# Design review: a minibinder against a DUF721 domain-containing protein

The target is a DUF721 domain-containing protein from Bacteroidota.

Target sequence: MNNYDNQYSLKEVLQQLVDKYKLRSKMQSEALVASWPEIAGKLVAKHTKSVRLDGPVLYIEVSEPALRNELVYMQSVIIKAVNDYLKDNVVDRLVIK

Starting binder: GEEDEEEEERLERLAAAALRRLRAVLEMYDRAEEEGASRPVKLFIFNRAAKPIRAYLRLDRRLRRVRARMQ

Co-folded model of the target and the binder:
Amino acid sequence: MNNYDNQYSLKEVLQQLVDKYKLRSKMQSEALVASWPEIAGKLVAKHTKSVRLDGPVLYIEVSEPALRNELVYMQSVIIKAVNDYLKDNVVDRLVIK
Amino acid sequence: GEEDEEEEERLERLAAAALRRLRAVLEMYDRAEEEGASRPVKLFIFNRAAKPIRAYLRLDRRLRRVRARMQ
């Protein structure tokens, strides 16, 4: 076969498809959401309305004002926990609503 | 309204499931490659990625339409 597909290994083709449709960040966000209780602990997870990863920014919406203040205090701990889970330095900022 | 919100939640769950399937296939491929699996085995795993990719892309388009109606 002497076409474009013969230039790439199967892994490279998979990587190109994932990159073309920007699926890596979407899969990371899905995995983070699914594992949020393990990452943030039961108390935080119970009062979390939503979690979304968008590029380097982690968006967290919480139902308790007191928890919001606590999360602001713990920002570096949360960022480290998420990046450890992702095994990469993806997140560098939190937005807490 | 209420019908759009329910449809959005359903589509979000289905899209998340498609992404989980894709992630599992990619992890399986990486593990197979690390273990020195044969080309036929890796090709089998590779071919399992197409369905969840197509499913996610279809669901993402439907989500965009629902969300546009809700604005």
């Amino acid at each position: 076969m002497n076409n474009y597909d013969n230039q790439y290994s199967l892994k490279e083709v998979l990587q190109q498809l994932v990159d073309k449709y920007k699926l890596r960040s979407k899969m990371q966000s899905e995995a983070l959401v699914a594992s949020w209780p393990e990452i943030a602990g039961k108390l935080v997870a119970k009062h979390t309305k939503s979690v979304r990863l968008d590029g380097p920014v982690l968006y967290i919406e919480v139902s308790e004002p007191a928890l919001r203040n606590e999360l602001v205090y713990m920002q570096s701990v949360i960022i480290k926990a998420v990046n450890d889970y992702l095994k990469d330095n993806v997140v560098d900022r939190l937005v807490i609503k | 309204g209420e019908e759009d919100e329910e449809e959005e939640e359903r589509l979000e769950r289905l899209a998340a499931a498609a992404l989980r399937r894709l992630r599992a296939v990619l992890e399986m491929y990486d593990r197979a490659e690390e273990e020195g699996a044969s080309r036929p085995v890796k090709l089998f795993i590779f071919n399992r990625a197409a369905k969840p990719i197509r499913a996610y892309l279809r669901l993402d388009r439907r989500l965009r339409r629902v969300r546009a109606r809700m604005q």

Every structure and outcome here is a computer prediction, with nothing measured in the lab.

## Design 1

With Ala50Ile, in its second helix, the binder is predicted to bind better than the starting design. Ala50 makes no consistent contact, whereas the longer isoleucine just reaches target Leu17, possibly filling a little space beside that hydrophobic residue. This becomes the template, the best design so far, on which the next change is made.

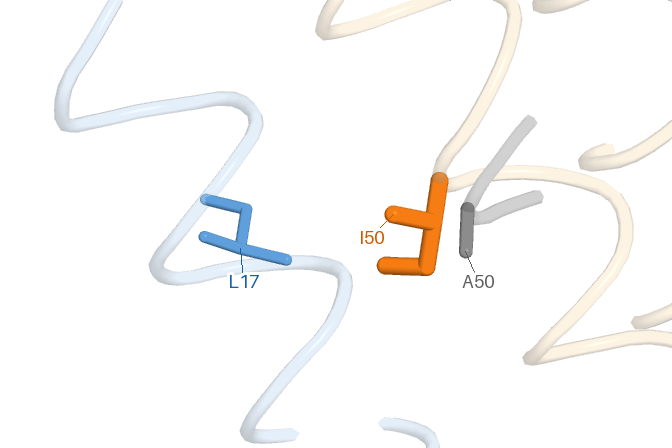
Ala50Ile beside target Leu17, with the old side chain in gray, the new one in orange and the target residue in blue. Only one of the repeated predictions is pictured each time, with dashes for its possible hydrogen bonds; a bond that most other predictions lack is treated as absent in the text.

## Design 2

Leu19Asp, in the first helix, is predicted to bind far worse, so the template stays. Binder Leu19 rests against target Lys26, Met27 and Glu30; with aspartate, the binder cannot be placed reliably. A short acid probably gives up nonpolar contact and may also repel target Glu30.

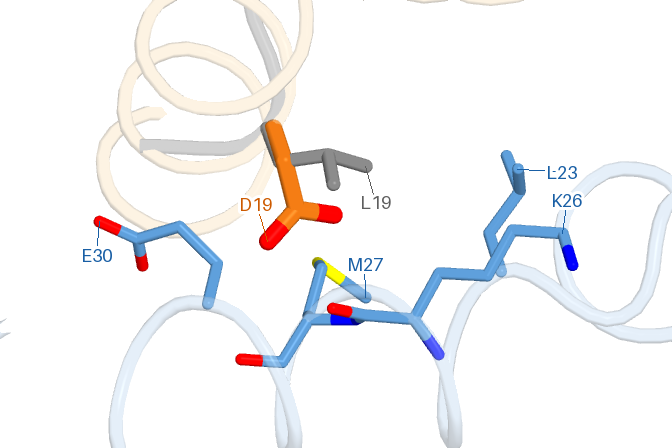
Leu19Asp laid onto the template's pose, with target Leu23, Lys26, Met27 and Glu30.

## Design 3

Together, Arg20His, Glu33Tyr and Leu43Met make predicted binding far worse and are dropped. In the template, binder Arg20 forms a salt bridge with target Glu30, while binder Glu33 and Leu43 meet target Lys11 and Leu10, respectively. Histidine, shorter and mostly neutral, is unlikely to keep that bridge, but the new complex is too uncertain to single out any change.

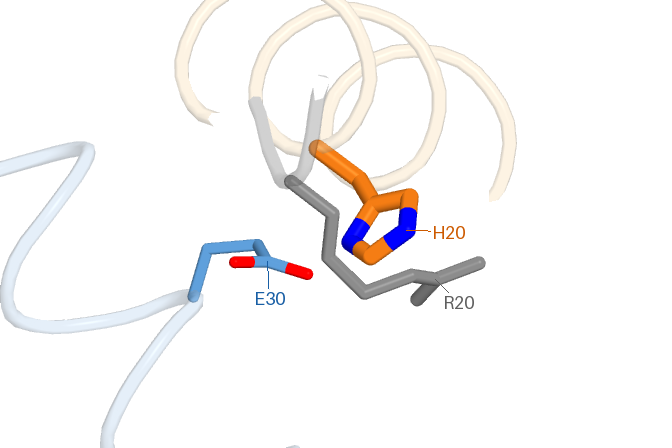
Arg20His next to target Glu30.

## Design 4

The design carrying Leu26Pro, Arg39Lys and Phe46Ile is predicted to bind far worse and is set aside. Binder Leu26 normally lies against target Leu14 and Met27, binder Phe46 covers target Leu10, Val13 and Leu14, and binder Arg39 only grazes that Leu10. No dependable arrangement emerges for the variant. Proline within the first helix is a plausible cause because it interrupts backbone hydrogen bonding, though it is not tested alone.

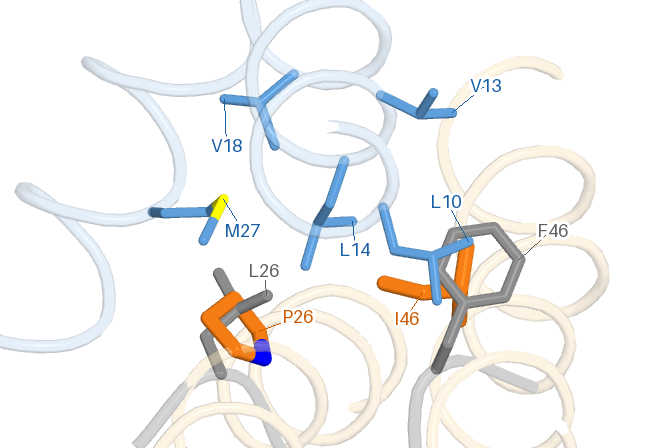
Phe46Ile and Leu26Pro with target Leu10, Val13, Leu14, Val18 and Met27.

## Design 5

Combining Asp30Arg, Leu43Phe and Leu57Ala gives far worse predicted binding, and the template stands. The changes put a positive charge near target Lys11, add bulk against target Leu10 and shorten the side chain that meets target Tyr21. Any of these could hurt, and the binder's position is too uncertain to say which does.

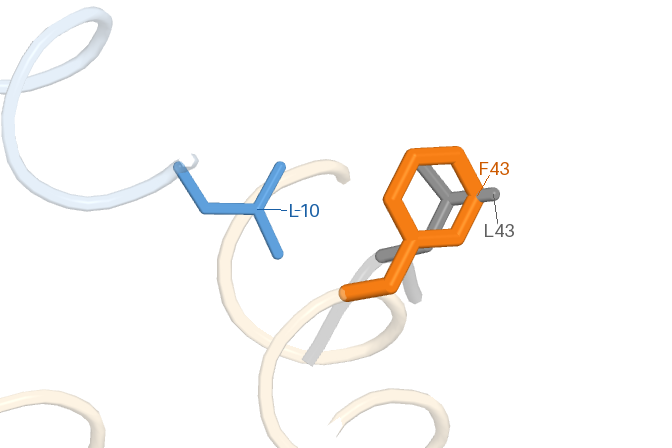
Leu43Phe beside target Leu10.

## Design 6

With Arg23Phe and Tyr29Leu, both in the first helix, the binder is predicted to bind better. Position 23 gives up a salt bridge to target Glu30, and its new ring sits among target Met27, Ala31 and Tyr85, a largely nonpolar patch that should suit phenylalanine. Binder Leu29 keeps the tyrosine's contacts with target Leu10, Lys11 and Leu14, but not its hydrogen bond to the Lys11 backbone.

Nearby, binder Ala16 gains contact with target Glu30 and binder Arg20 with target Ala34, while binder Leu22 trades target Leu23 for Val18. Neither change can take sole credit here, and both enter the template.

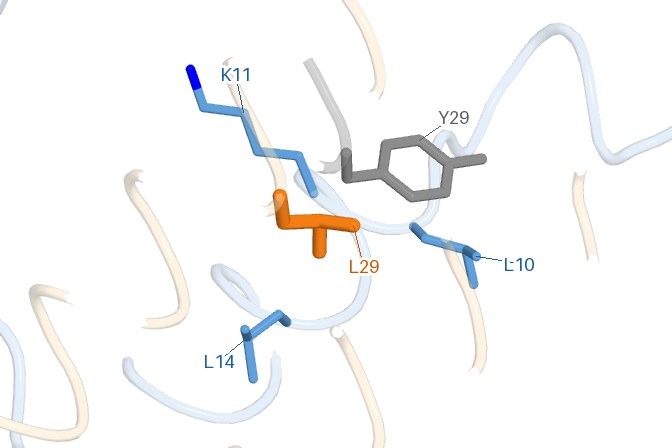
Tyr29Leu among target Leu10, Lys11 and Leu14.

## Design 7

Leu19Met alone is predicted to bind far worse and is not kept. Methionine retains target Lys26, Met27 and Glu30 as neighbours and adds target Leu23. However, binder Arg20 loses its salt bridge to target Glu30, and target Leu17 now meets binder Phe46 instead of Ile53. The longer side chain may shift how the helices sit, although the contacts do not fully explain so large a loss.

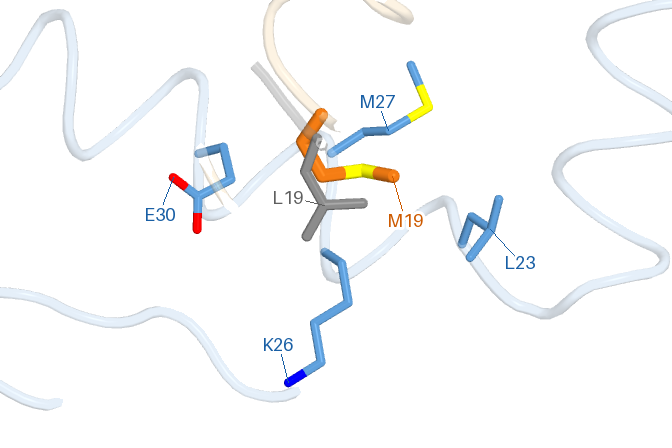
Leu19Met with target Leu23, Lys26, Met27 and Glu30.

## Design 8

Phe23Leu, Tyr56Leu and Asp60His yield a design that is predicted to bind far worse, leaving the template unchanged. Two binder rings disappear: Phe23 from target Met27, Ala31 and Tyr85, and Tyr56 from target Leu23. Binder Asp60 has no regular partner to lose. The leucines may cover too little surface, but there is no trustworthy model of the complex to confirm this.

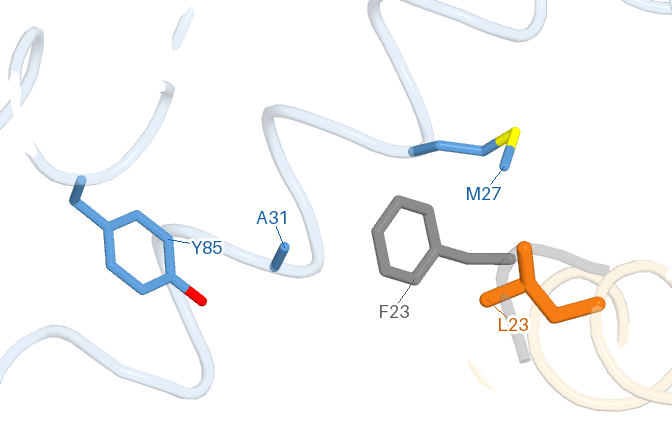
Phe23Leu facing target Met27, Ala31 and Tyr85.

## Design 9

Pairing Leu19Met with Leu29His makes predicted binding far worse, and neither is adopted. In the template, Leu19 meets target Lys26, Met27 and Glu30, and Leu29 meets target Leu10, Lys11 and Leu14; the variant finds no clear docking position. Leu19Met is already costly in design 7, so the histidine's share cannot be read from this pair.

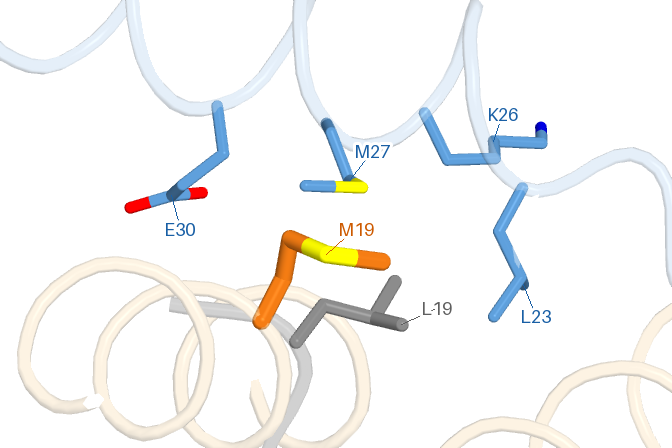
Leu19Met near target Leu23, Lys26, Met27 and Glu30.

## Design 10

The design with Glu27Gln, Arg39Tyr and Lys42Arg is predicted to bind better. Binder positions 27 and 39 previously lack stable contacts; now Gln27 brushes target Tyr85 and Tyr39 lies against target Leu10. Binder Arg42 exchanges the lysine's faint contact with that leucine for a salt bridge to target Asp5, in a loop.

Binder Glu33 also gains contact with target Ser9, and binder Glu34 pairs with target Lys87. The benefit plausibly comes from extending the edges of the interface, though no single change is isolated. All three join the template.

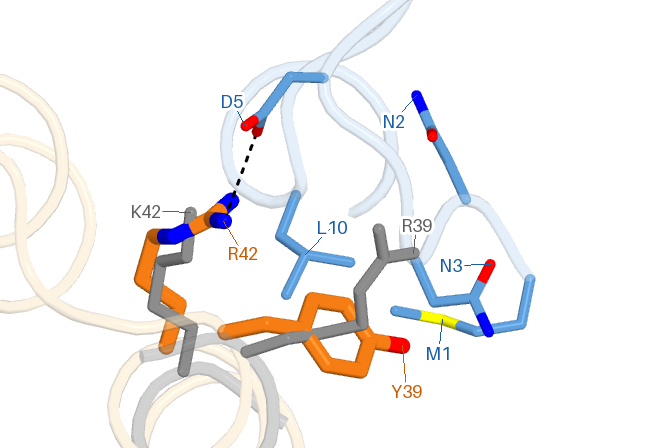
Arg39Tyr and Lys42Arg with target Met1, Asn2, Asn3, Asp5 and Leu10.

## Design 11

With Glu33Met, Phe46Val and Ile53Val, the binder is predicted to bind worse, so the template is retained. Binder Glu33 hydrogen-bonds to target Ser9 and the backbone of Leu10 and Lys11, whereas methionine merely leans on that lysine. Binder Val46 reaches target Leu10 but no longer Val13 or Leu14. Binder Val53 keeps target Leu17 and Leu23 and adds Tyr21, so the first two changes look the likelier causes. The bridge from binder Arg20 to target Glu30 is also lost.

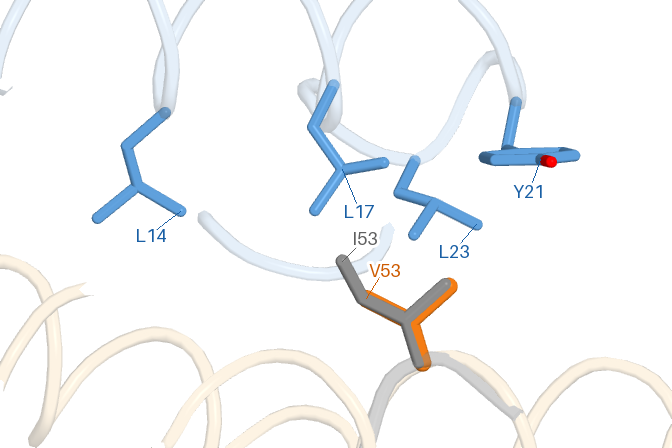
Ile53Val among target Leu14, Leu17, Tyr21 and Leu23.

## Design 12

Leu22Tyr, Glu34Arg and Asp60Gln together are predicted to bind far worse and are discarded. Binder Leu22 contacts target Val18 and Met27; tyrosine instead meets target Leu14 and Val18 and hydrogen-bonds to the Leu14 backbone. Reversing the charge at binder position 34 removes the bridge to target Lys87, while position 60 still only skims target Lys26. Binder Ala16 and Arg20 lose packing too, perhaps because the bulky tyrosine displaces the first helix.

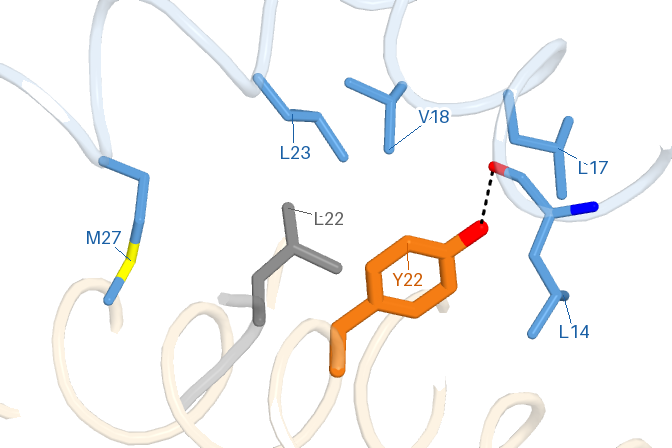
Leu22Tyr with target Leu14, Leu17, Val18, Leu23 and Met27.

## Design 13

The combination of Phe23Arg, Val25Ala and Phe46Ala is predicted to bind far worse and goes no further. Binder Arg23 regains its bridge to target Glu30 but lacks the ring's contacts with target Tyr85 and Leu86. Binder Ala25 loses a marginal contact with target Leu14, and Ala46 keeps only target Leu10. New salt bridges, including one from binder Glu33 to target Lys11, apparently cannot make up for the lost hydrophobic contact.

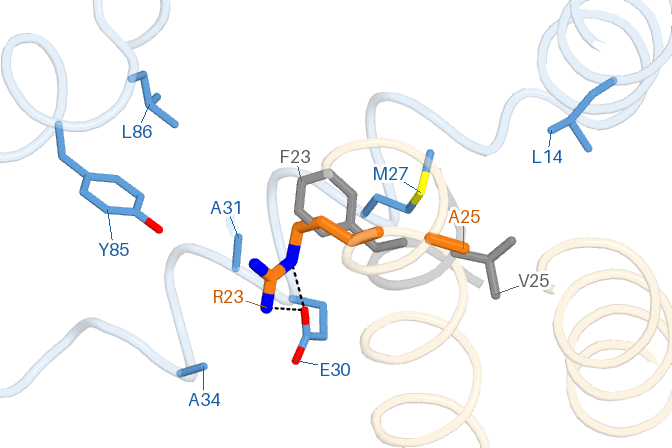
Phe23Arg and Val25Ala with target Leu14, Met27, Glu30, Ala31, Ala34, Tyr85 and Leu86.

## Design 14

On its own, Leu29His is predicted to bind worse, so leucine stays. Histidine touches the same target residues, Leu10, Lys11 and Leu14, but its polar ring is probably a poorer match for the two leucines. Binder Asp30 also loses its contact with target Lys11 and its bridge to Lys87, and binder Leu22 parts from target Val18.

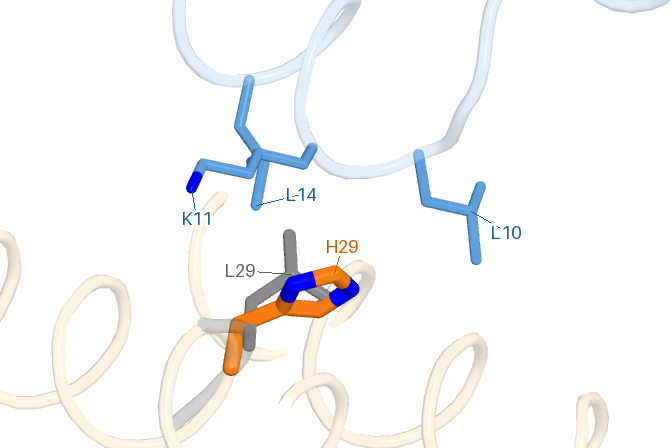
Leu29His beside target Leu10, Lys11 and Leu14.

## Design 15

Leu22Phe, Glu33Ile and Ala49Tyr lead to far worse predicted binding and are not carried forward. Binder Leu22 sits against target Val18 and Met27, and binder Ala49 against target Leu14, so two new rings may crowd the interface. Isoleucine also cannot make the hydrogen bonds of the Glu33 side chain around target Ser9. These explanations remain tentative because the variant has no well-defined placement.

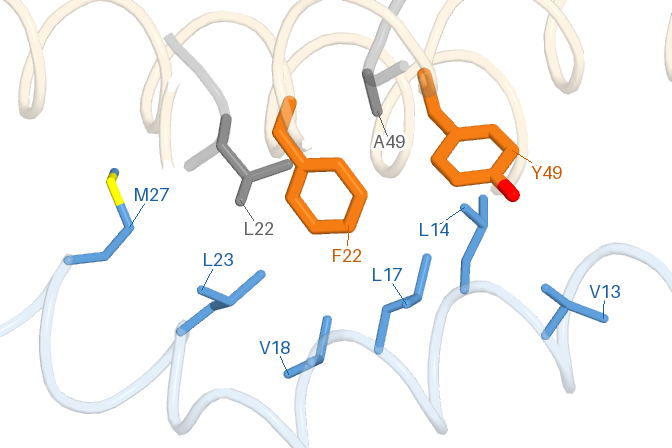
Leu22Phe and Ala49Tyr with target Val13, Leu14, Leu17, Val18, Leu23 and Met27.

## Design 16

The single change Phe23Met is predicted to bind far worse, and the template keeps phenylalanine. Methionine holds on to target Met27 and Ala31 and adds Glu30, but misses Tyr85 and Leu86. Binder Leu19, Arg20 and Leu22 lose packing as well. Hydrophobicity alone therefore seems insufficient: the broad, rigid ring may be needed to span this patch and seat the first helix.

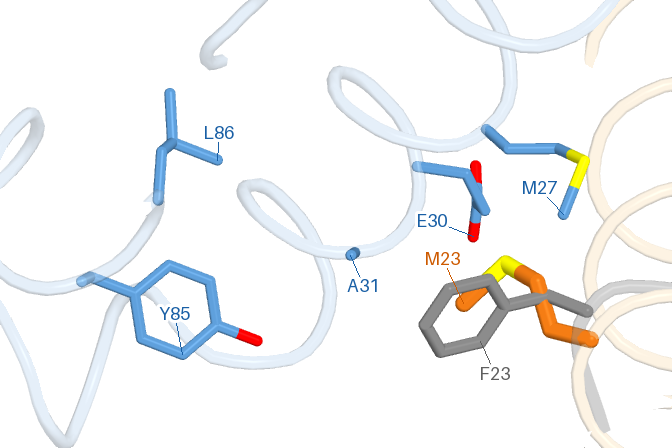
Phe23Met with target Met27, Glu30, Ala31, Tyr85 and Leu86.

## Design 17

With Leu29His and Phe46Ala, the binder is predicted to bind worse, and neither change is kept. Binder His29 has the same target neighbours as leucine, while Ala46 loses target Leu10 and Val13 and retains Leu14. The hydrogen bond from binder Glu33 to target Ser9 also goes. Leu29His alone is likewise unfavorable, so the cost of removing the Phe46 ring remains unclear.

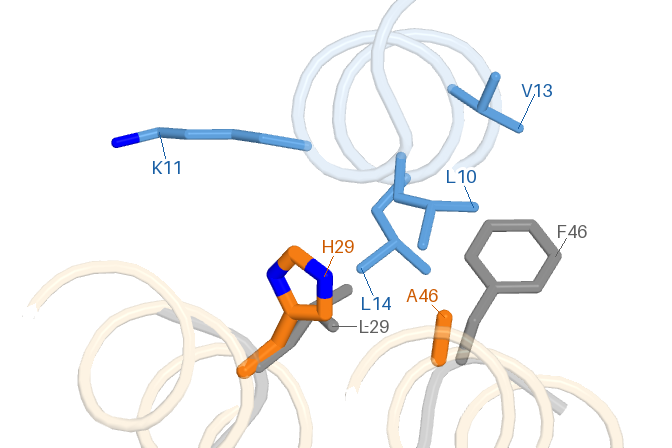
Leu29His and Phe46Ala with target Leu10, Val13, Leu14 and Lys11.

## The final design and what the target wants

Design 10 is the best overall and is predicted to bind far better than the start, with a confidently modelled interface. It carries Arg23Phe, Glu27Gln, Tyr29Leu, Arg39Tyr, Lys42Arg and Ala50Ile.

Final binder: GEEDEEEEERLERLAAAALRRLFAVLQMLDRAEEEGASYPVRLFIFNRAIKPIRAYLRLDRRLRRVRARMQ

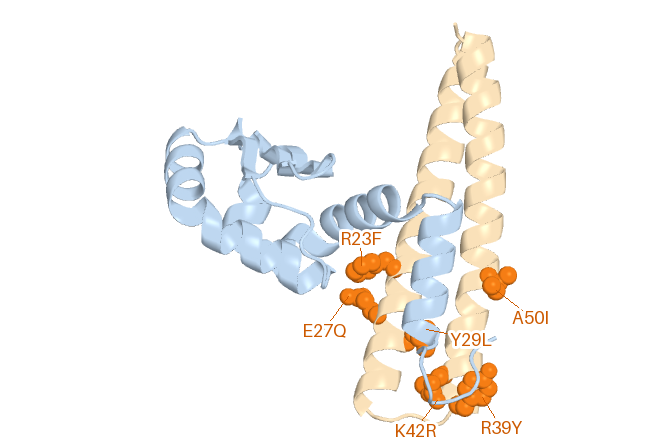
The final complex, with the target in pale blue, the binder in pale orange and side chains that differ from the start as orange spheres.

The predictions favor a closely fitted hydrophobic face on the binder's first helix. Single changes give the firmest evidence: phenylalanine at 23 to reach from target Met27 to Tyr85 and Leu86, leucine at 19 against target Lys26, Met27 and Glu30, and leucine at 29 against target Leu10 and Leu14. Binder Leu22 and Leu26 complete this face, while Phe46, Ala49, Ile53, Tyr56 and Leu57 add the second helix, though these are only varied in combination. Isoleucine at 50 helps despite little direct contact.

Around this core, the favored design pairs binder Arg20 with target Glu30, binder Arg42 with target Asp5, and binder Asp30 and Glu34 with target Lys87. Binder Glu33 hydrogen-bonds around target Ser9, and binder Tyr39 covers target Leu10.

The predictions argue against aspartate or methionine at binder position 19, methionine at 23 and histidine at 29. Less directly, they discourage proline at 26, rings at 22 or 49, smaller side chains at 46 and positive charges at 30 or 34.